# Substitutions at the interface of a ThiS minibinder

The target was the ThiS protein from Gammaproteobacteria.

Target sequence: MNVVFNGQQVALTDTNLQAFIESQGAVPPFAVAVNGQFVPRSQCAVAELKEGDQIELLSPIQGG

Starting minibinder: NLYLIVRFRKSRLRAWTDISSPEALEESARILRRLLKSLPGVRRARVKPDAVEILIRKSEAEKSLKEFADLGVSLGPEVVGEASQ

A model of the two together, with the target as the first chain:
Amino acid sequence: MNVVFNGQQVALTDTNLQAFIESQGAVPPFAVAVNGQFVPRSQCAVAELKEGDQIELLSPIQGG
Amino acid sequence: NLYLIVRFRKSRLRAWTDISSPEALEESARILRRLLKSLPGVRRARVKPDAVEILIRKSEAEKSLKEFADLGVSLGPEVVGEASQ
């Protein structure tokens, strides 16, 4: 399955949003939105990604 | 319909993300703008030279900013004014 992560296409096998965030090396605190909708950190574990979803993530050290 | 004008300084964003590149900092500010725009009650979000600035409905500001602030204490949102519709 392919999603757009911070403007770049990324292939993934686990559709869980929390799992995806962790796979990118992000650790709390972080801020994430899917398709332009902010997802509270407490909701990431129950959010599921779909083909072509746009994910925007902001986290400590991630921008460096 | 009373709105707060809240600023998230780019210097705070830089410190939080540990970004040294001006281009990467601008990209992070653009991402921050879009994240903030999606919060309940935010009517406007703009990247300014020194900050990302939002206009957020006062009645919703505490809840919306609390959800975000749990993730980034170092961002330190600053209320800089109020606006009517």
């Amino acid at each position: 399955m392919n999603v757009v992560f911070n403007g770049q296409q990324v292939a993934l096998t686990d559709t869980n949003l929390q799992a995806f965030i962790e796979s990118q090396g992000a650790v709390p605190p972080f801020a994430v939105a899917v398709n332009g909708q902010f997802v509270p950190r407490s909701q990431c574990a129950v959010a599921e990604l779909k083909e072509g979803d746009q994910i925007e993530l902001l986290s400590p050290i991630q921008g460096g | 319909n009373l709105y707060l004008i809240v600023r998230f300084r780019k210097s705070r964003l830089r410190a939080w993300t540990d970004i040294s590149s001006p281009e990467a900092l601008e990209e992070s500010a653009r991402i921050l703008r879009r994240l903030l725009k999606s919060l309940p009650g935010v009517r406007r979000a703009r990247v300014k030279p020194d900050a990302v600035e939002i206009l957020i409905r006062k009645s919703e500001a505490e809840k919306s900013l609390k959800e975000f602030a749990d993730l980034g204490v170092s961002l330190g949102p600053e209320v800089v004014g109020e606006a009517s519709q």

Every structure here was modeled, and every verdict on binding was a prediction drawn from those models, with nothing measured.

## The three contacting helices

Our first trial paired W16H with L71F. In the binder's first helix, Trp16 lay against target Pro29, Leu58, Ser59 and Pro60, while Leu71, in the third, touched target Ala31, Phe38 and Arg41. The variant ranked about the same, so the starting design remained the reference, meaning the best design so far. The pose shifted, however. His16 met target Phe5, Ala26 and Leu57, with hydrogen bonds to the Gln24 and Leu57 backbones, and Phe71 covered target Phe30, Ala31 and Leu58 through Pro60. Similar rankings thus concealed different interfaces.

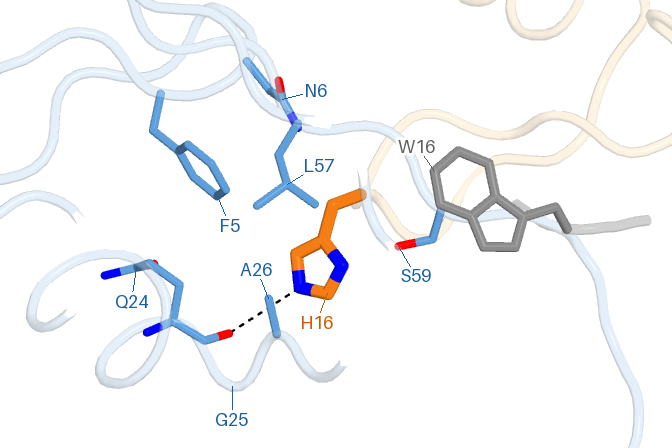
W16H near target Phe5, Gln24, Ala26 and Leu57, with the old binder laid onto the new pose (old side chain gray, new one orange, target residues blue). Only one of the repeated predictions is pictured each time, with dashes for its possible hydrogen bonds; a bond that most other predictions lack is treated as absent in the text.

The second trial combined R34Y, L35W and L71E. Besides replacing Leu71, it altered the second helix, where Arg34 formed a salt bridge with target Glu56 and Leu35 covered target Ala31, Val32, Ala33 and Leu58. This design was predicted to bind more weakly and was dropped. No reliable pose emerged, so we could only suspect that tryptophan was too bulky, or that glutamate disliked partly nonpolar surroundings.

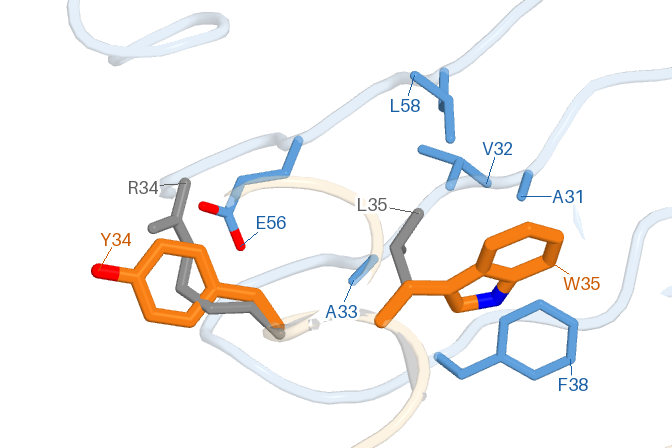
L35W and R34Y laid onto the earlier pose, near target Ala31, Ala33, Glu56 and Leu58.

Next came D18G and L71S. The binder's loop residue Asp18 rested on target Ile61, and Leu71 still sat among target Ala31, Phe38 and Arg41. The pair was expected to enhance affinity, and it became the reference. Gly18 made no lasting contact, but binder Ile19 took over at Ile61. Ser71 used its backbone to hydrogen-bond with target Arg41 and the Phe30 backbone, and binder Val73 settled onto Phe30 and Ala31. Smaller residues may have let the chains approach more closely, though neither substitution was tested alone.

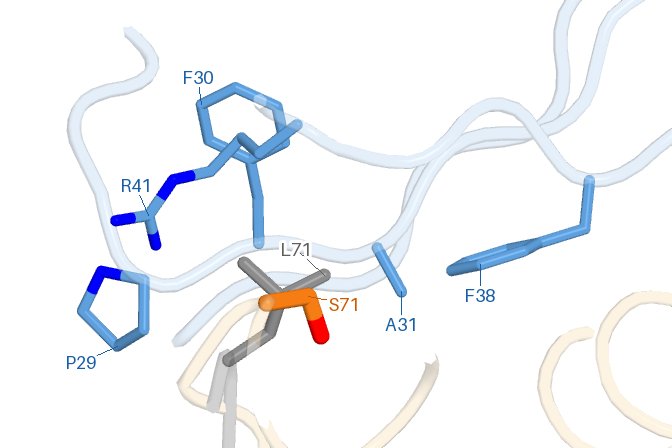
L71S among target Pro29, Phe30, Ala31, Phe38 and Arg41.

From there, the fourth trial made L35Y and S71E, replacing the leucine on the target's Ala31 to Ala33 strand and the serine bonded to target Phe30 and Arg41. It ranked far worse and was set aside. The complex could not be modeled with confidence. As in the second trial, a large ring at position 35 had arrived with a negative charge at 71, so either could have been responsible.

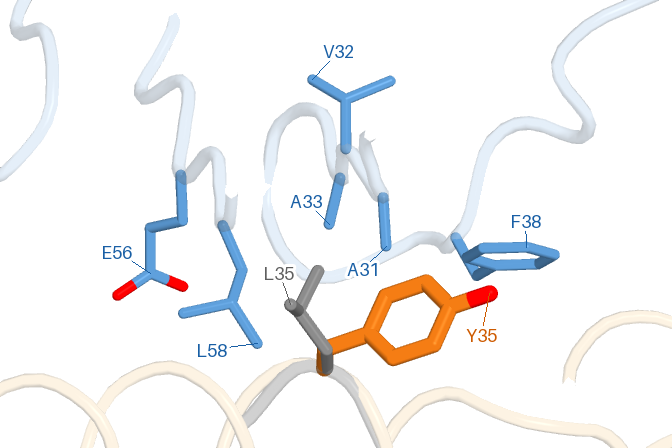
L35Y superimposed on the earlier pose, beside target Ala31, Val32, Ala33 and Leu58.

## Around the target's Leu58 to Ile61 stretch and Phe38

The fifth trial introduced T17Y and F68D. Binder Thr17 shared a backbone hydrogen bond with target Ile61, and binder Phe68 leaned on target Ala31 and Phe38. Together they were expected to reduce affinity sharply, and the reference stood. There was no trustworthy pose to inspect. Trading a phenyl ring for a carboxylate on a nonpolar surface seemed costly, although the tyrosine may have contributed.

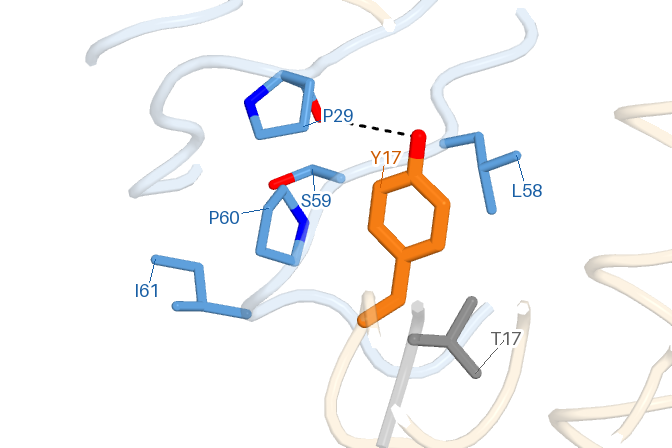
T17Y alongside target Pro29 and Leu58 through Ile61.

In the sixth trial, W16V and T17I changed two neighbors: the tryptophan spanning target Pro29 and Leu58 through Pro60, and the threonine paired with target Ile61. The variant was predicted to bind far more weakly and was discarded. Its placement was uncertain. Valine probably could not cover the surface that an indole ring had, and as a beta-branched residue it may also have suited the helix poorly.

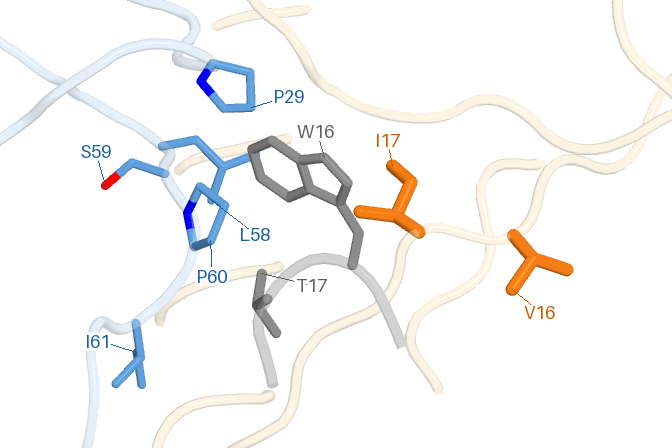
W16V and T17I laid onto the earlier pose, near target Pro29, Leu58, Pro60 and Ile61.

L39K and S71F followed. Leu39, in a binder loop, touched target Phe38, while Ser71 held its backbone bonds to target Phe30 and Arg41. These substitutions were expected to hurt, and neither was kept. Lys39 still reached Phe38, and Phe71 lay on target Pro29, Phe30 and Ala31. But binder Val73 left Phe30, binder Ile19 left Ile61, and the backbone bond to Ile61 passed from Thr17 to Trp16. The new ring may have gained its contacts at the expense of others.

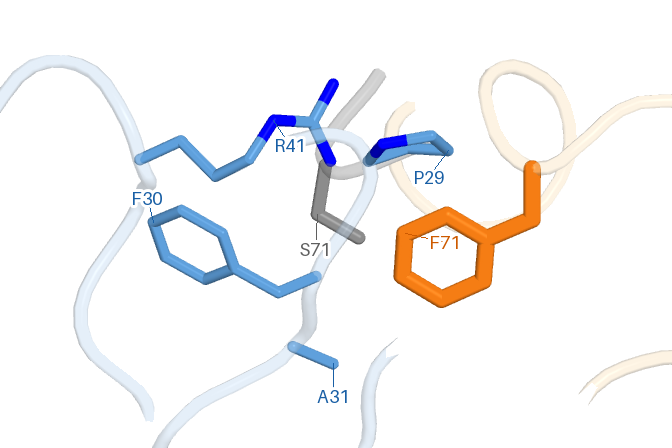
S71F by target Pro29, Phe30, Ala31 and Arg41, with the old binder laid onto the new pose.

The eighth trial brought in three aromatic residues through T17Y, S28W and D70Y. Thr17 had its bond to target Ile61, whereas Ser28 only grazed target Leu58 and Asp70 hardly reached target Arg41. The design ranked far worse, leaving the reference in place. Without a dependable structure, crowding at the margins of the interface was only a guess.

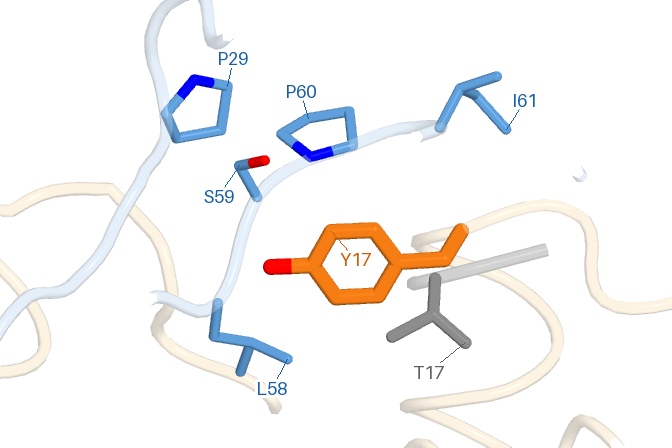
T17Y with target Pro29, Leu58, Ser59, Pro60 and Ile61.

## The second helix and the target's strands

The ninth trial joined T17L to R34Y, replacing the threonine bonded to target Ile61 and the arginine paired with target Glu56. This variant was predicted to bind more tightly and became the reference. Leu17 only brushed target Leu58 through Pro60. Tyr34 spread across target Ala33, Gly36, Gln54 and Glu56 and hydrogen-bonded to the Gly36 backbone. Binder Leu35, Ser38 and Glu67 also gained contacts with target Glu56, Gly36 and Phe38, respectively. Broader packing plausibly made up for the lost salt bridge, but the credit belonged to the pair.

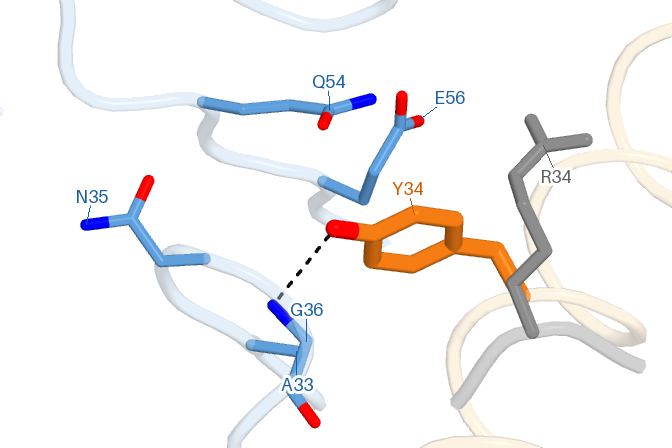
R34Y facing target Ala33, Asn35, Gly36, Gln54 and Glu56.

On that background came S28Y and L35Y. Ser28 skimmed target Leu58, and Leu35 sat against target Ala31 through Ala33, Glu56 and Leu58. They were expected to reduce affinity greatly and were not retained. No convincing pose was found, as with the earlier aromatic residues at position 35. That suggested limited room there, although each ring had come with other substitutions.

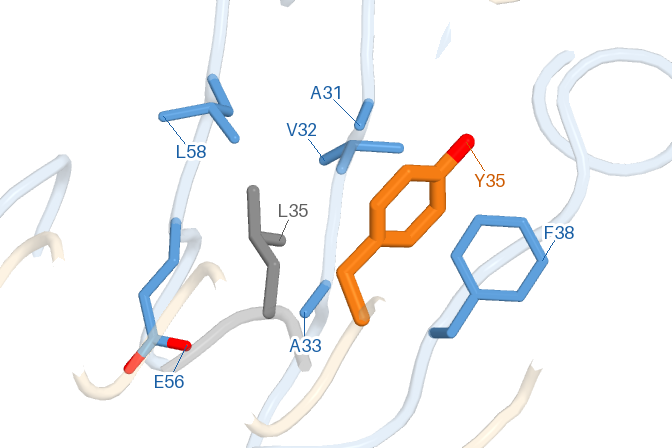
L35Y amid target Ala31, Val32, Ala33, Phe38, Glu56 and Leu58.

The eleventh trial made Y34S and F68Y. Tyr34 covered the target patch around Gly36 and Glu56, and Phe68 touched target Ala31 and Phe38. The result ranked far worse, so the reference held. Ser34 offered just a hydrogen bond to Glu56, Tyr68 kept Phe38 but lost Ala31, and the recent gains at binder Leu35, Ser38 and Glu67 disappeared. Thinner packing at both sites was a likely cause.

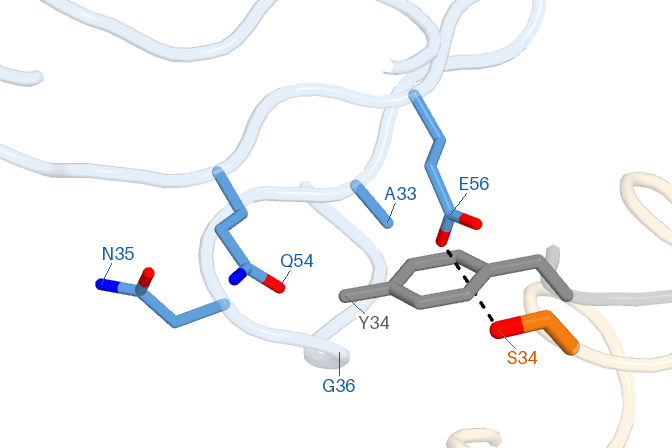
Y34S opposite target Ala33, Gly36, Gln54 and Glu56.

Then came Y34M, S71V and G72Y. Tyr34 occupied the same patch, Ser71 now touched target Ala31 while its backbone bonded to Arg41, and loop residue Gly72 lay just within reach of target Pro29 and Arg41. Far weaker binding was predicted, and all three were dropped. Met34 retained Gly36 and Glu56 without the hydrogen bond, Val71 met target Phe30 but lost Arg41, and Tyr72 found no stable partner. Losing hydrogen bonds at two sites may have mattered.

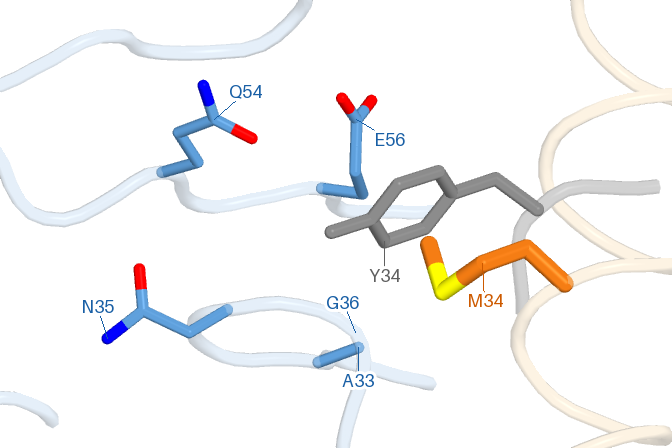
Y34M near target Ala33, Asn35, Gly36, Gln54 and Glu56.

The thirteenth trial used W16F and L35M, at the tryptophan lying across target Pro29 and Leu58 through Pro60 and the leucine on the target's strands. Predicted affinity was essentially unchanged, and so the reference stayed. Phe16 kept those partners except Leu58, while Met35 exchanged target Glu56 for Phe38. Binder Tyr34 let go of target Ala33 and Gly36, but Leu17 gained target Leu58 and Ser59, and Ile31 gained Glu56. With hydrophobic character preserved, gains and losses apparently balanced.

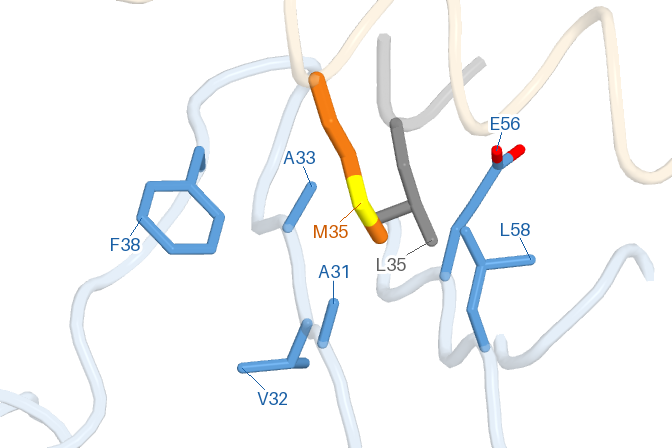
L35M beside target Ala31, Val32, Ala33, Phe38 and Leu58.

L35V and S38Y made up the fourteenth trial. Leu35 faced the target's strands, and Ser38, one helical turn along, touched target Gly36 through Phe38 and hydrogen-bonded to the Phe38 backbone. The pair was expected to hurt badly and went no further. The binder could not be placed reliably. Tyrosine was probably too long to reproduce serine's close hydrogen bond, though valine could also have been at fault.

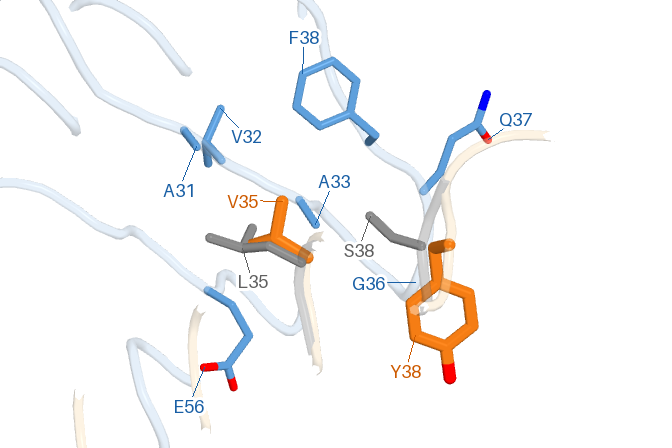
L35V and S38Y with target Ala31, Ala33, Gly36, Gln37 and Phe38.

The fifteenth trial combined N1S, Y34R and L35A. Asn1 had no persistent target contact, Tyr34 was bonded to the target's Gly36 backbone, and Leu35 covered target Ala31 through Ala33, Glu56 and Leu58. This design ranked better and became the reference. Ser1 stayed unengaged, Arg34 restored the salt bridge to Glu56, and Ala35 scarcely met target Ala33 and Phe38. Binder Trp16 gained target Phe30 and Leu17 gained Leu58 and Ser59, while binder Ser38 and Glu67 lost some packing. Alanine may have let the first helix settle closer, but the contacts did not fully explain the result.

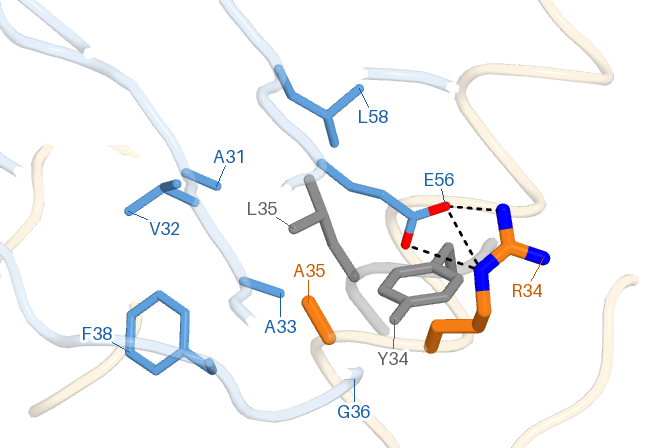
Y34R and L35A near target Ala33, Gly36, Phe38, Glu56 and Leu58.

## The third helix and its adjoining loop

The sixteenth trial made S71N and V73F. In this reference, Ser71 hydrogen-bonded to the backbone of target Arg41, and Val73 rested on target Pro29 and Phe30. The variant was predicted to bind far more weakly and was not adopted. Asn71 actually added hydrogen bonds to the Phe30 backbone and packed against target Phe38 and Arg41, while Phe73 moved to target Ala31. Losing valine's fit may have outweighed those additions, though the contacts alone left the size of the drop unexplained.

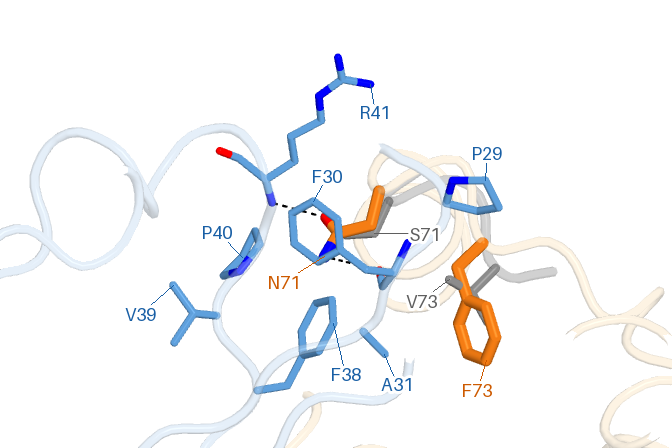
S71N and V73F among target Pro29, Phe30, Ala31, Phe38 and Arg41.

## The whole interface

The best design overall came from the fifteenth trial. It carried N1S, T17L, D18G, L35A and L71S, ranked far better than the start, and had a confidently modeled interface.

Its sequence: SLYLIVRFRKSRLRAWLGISSPEALEESARILRRALKSLPGVRRARVKPDAVEILIRKSEAEKSLKEFADSGVSLGPEVVGEASQ

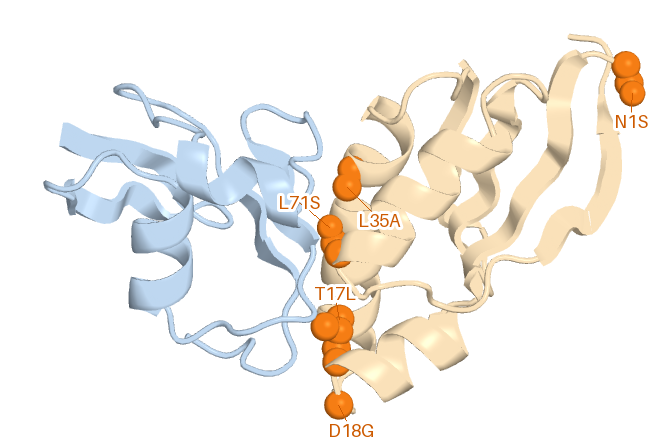
The final complex, with the target pale blue, the binder pale orange and side chains that differ from the start as orange spheres.

So what did ThiS want from a binder? The predictions favored a broad hydrophobic face. An aromatic residue at binder position 16 and leucine at 17 covered target Pro29 and Leu58 through Pro60, with binder Ile31 and Leu32 also meeting Leu58. Binder Phe68 and Leu39 lay against target Phe38, and Val73 against target Pro29 and Phe30.

Around that face, the favored polar residues were arginine at 34, paired with target Glu56, and serines at 28, 38 and 71, bonded to target Gln62 and the Phe38 and Arg41 backbones. Tyrosine also served at 34 alongside Leu35, and position 35 accepted alanine, leucine or methionine.

The predictions disfavored designs with aromatic rings at 17, 28, 35, 38 or 73, acidic residues at 68 or 71, valine at 16, or serine or methionine at 34. Because every trial changed several residues, these were lessons about combinations, and no single substitution could take all the credit or blame.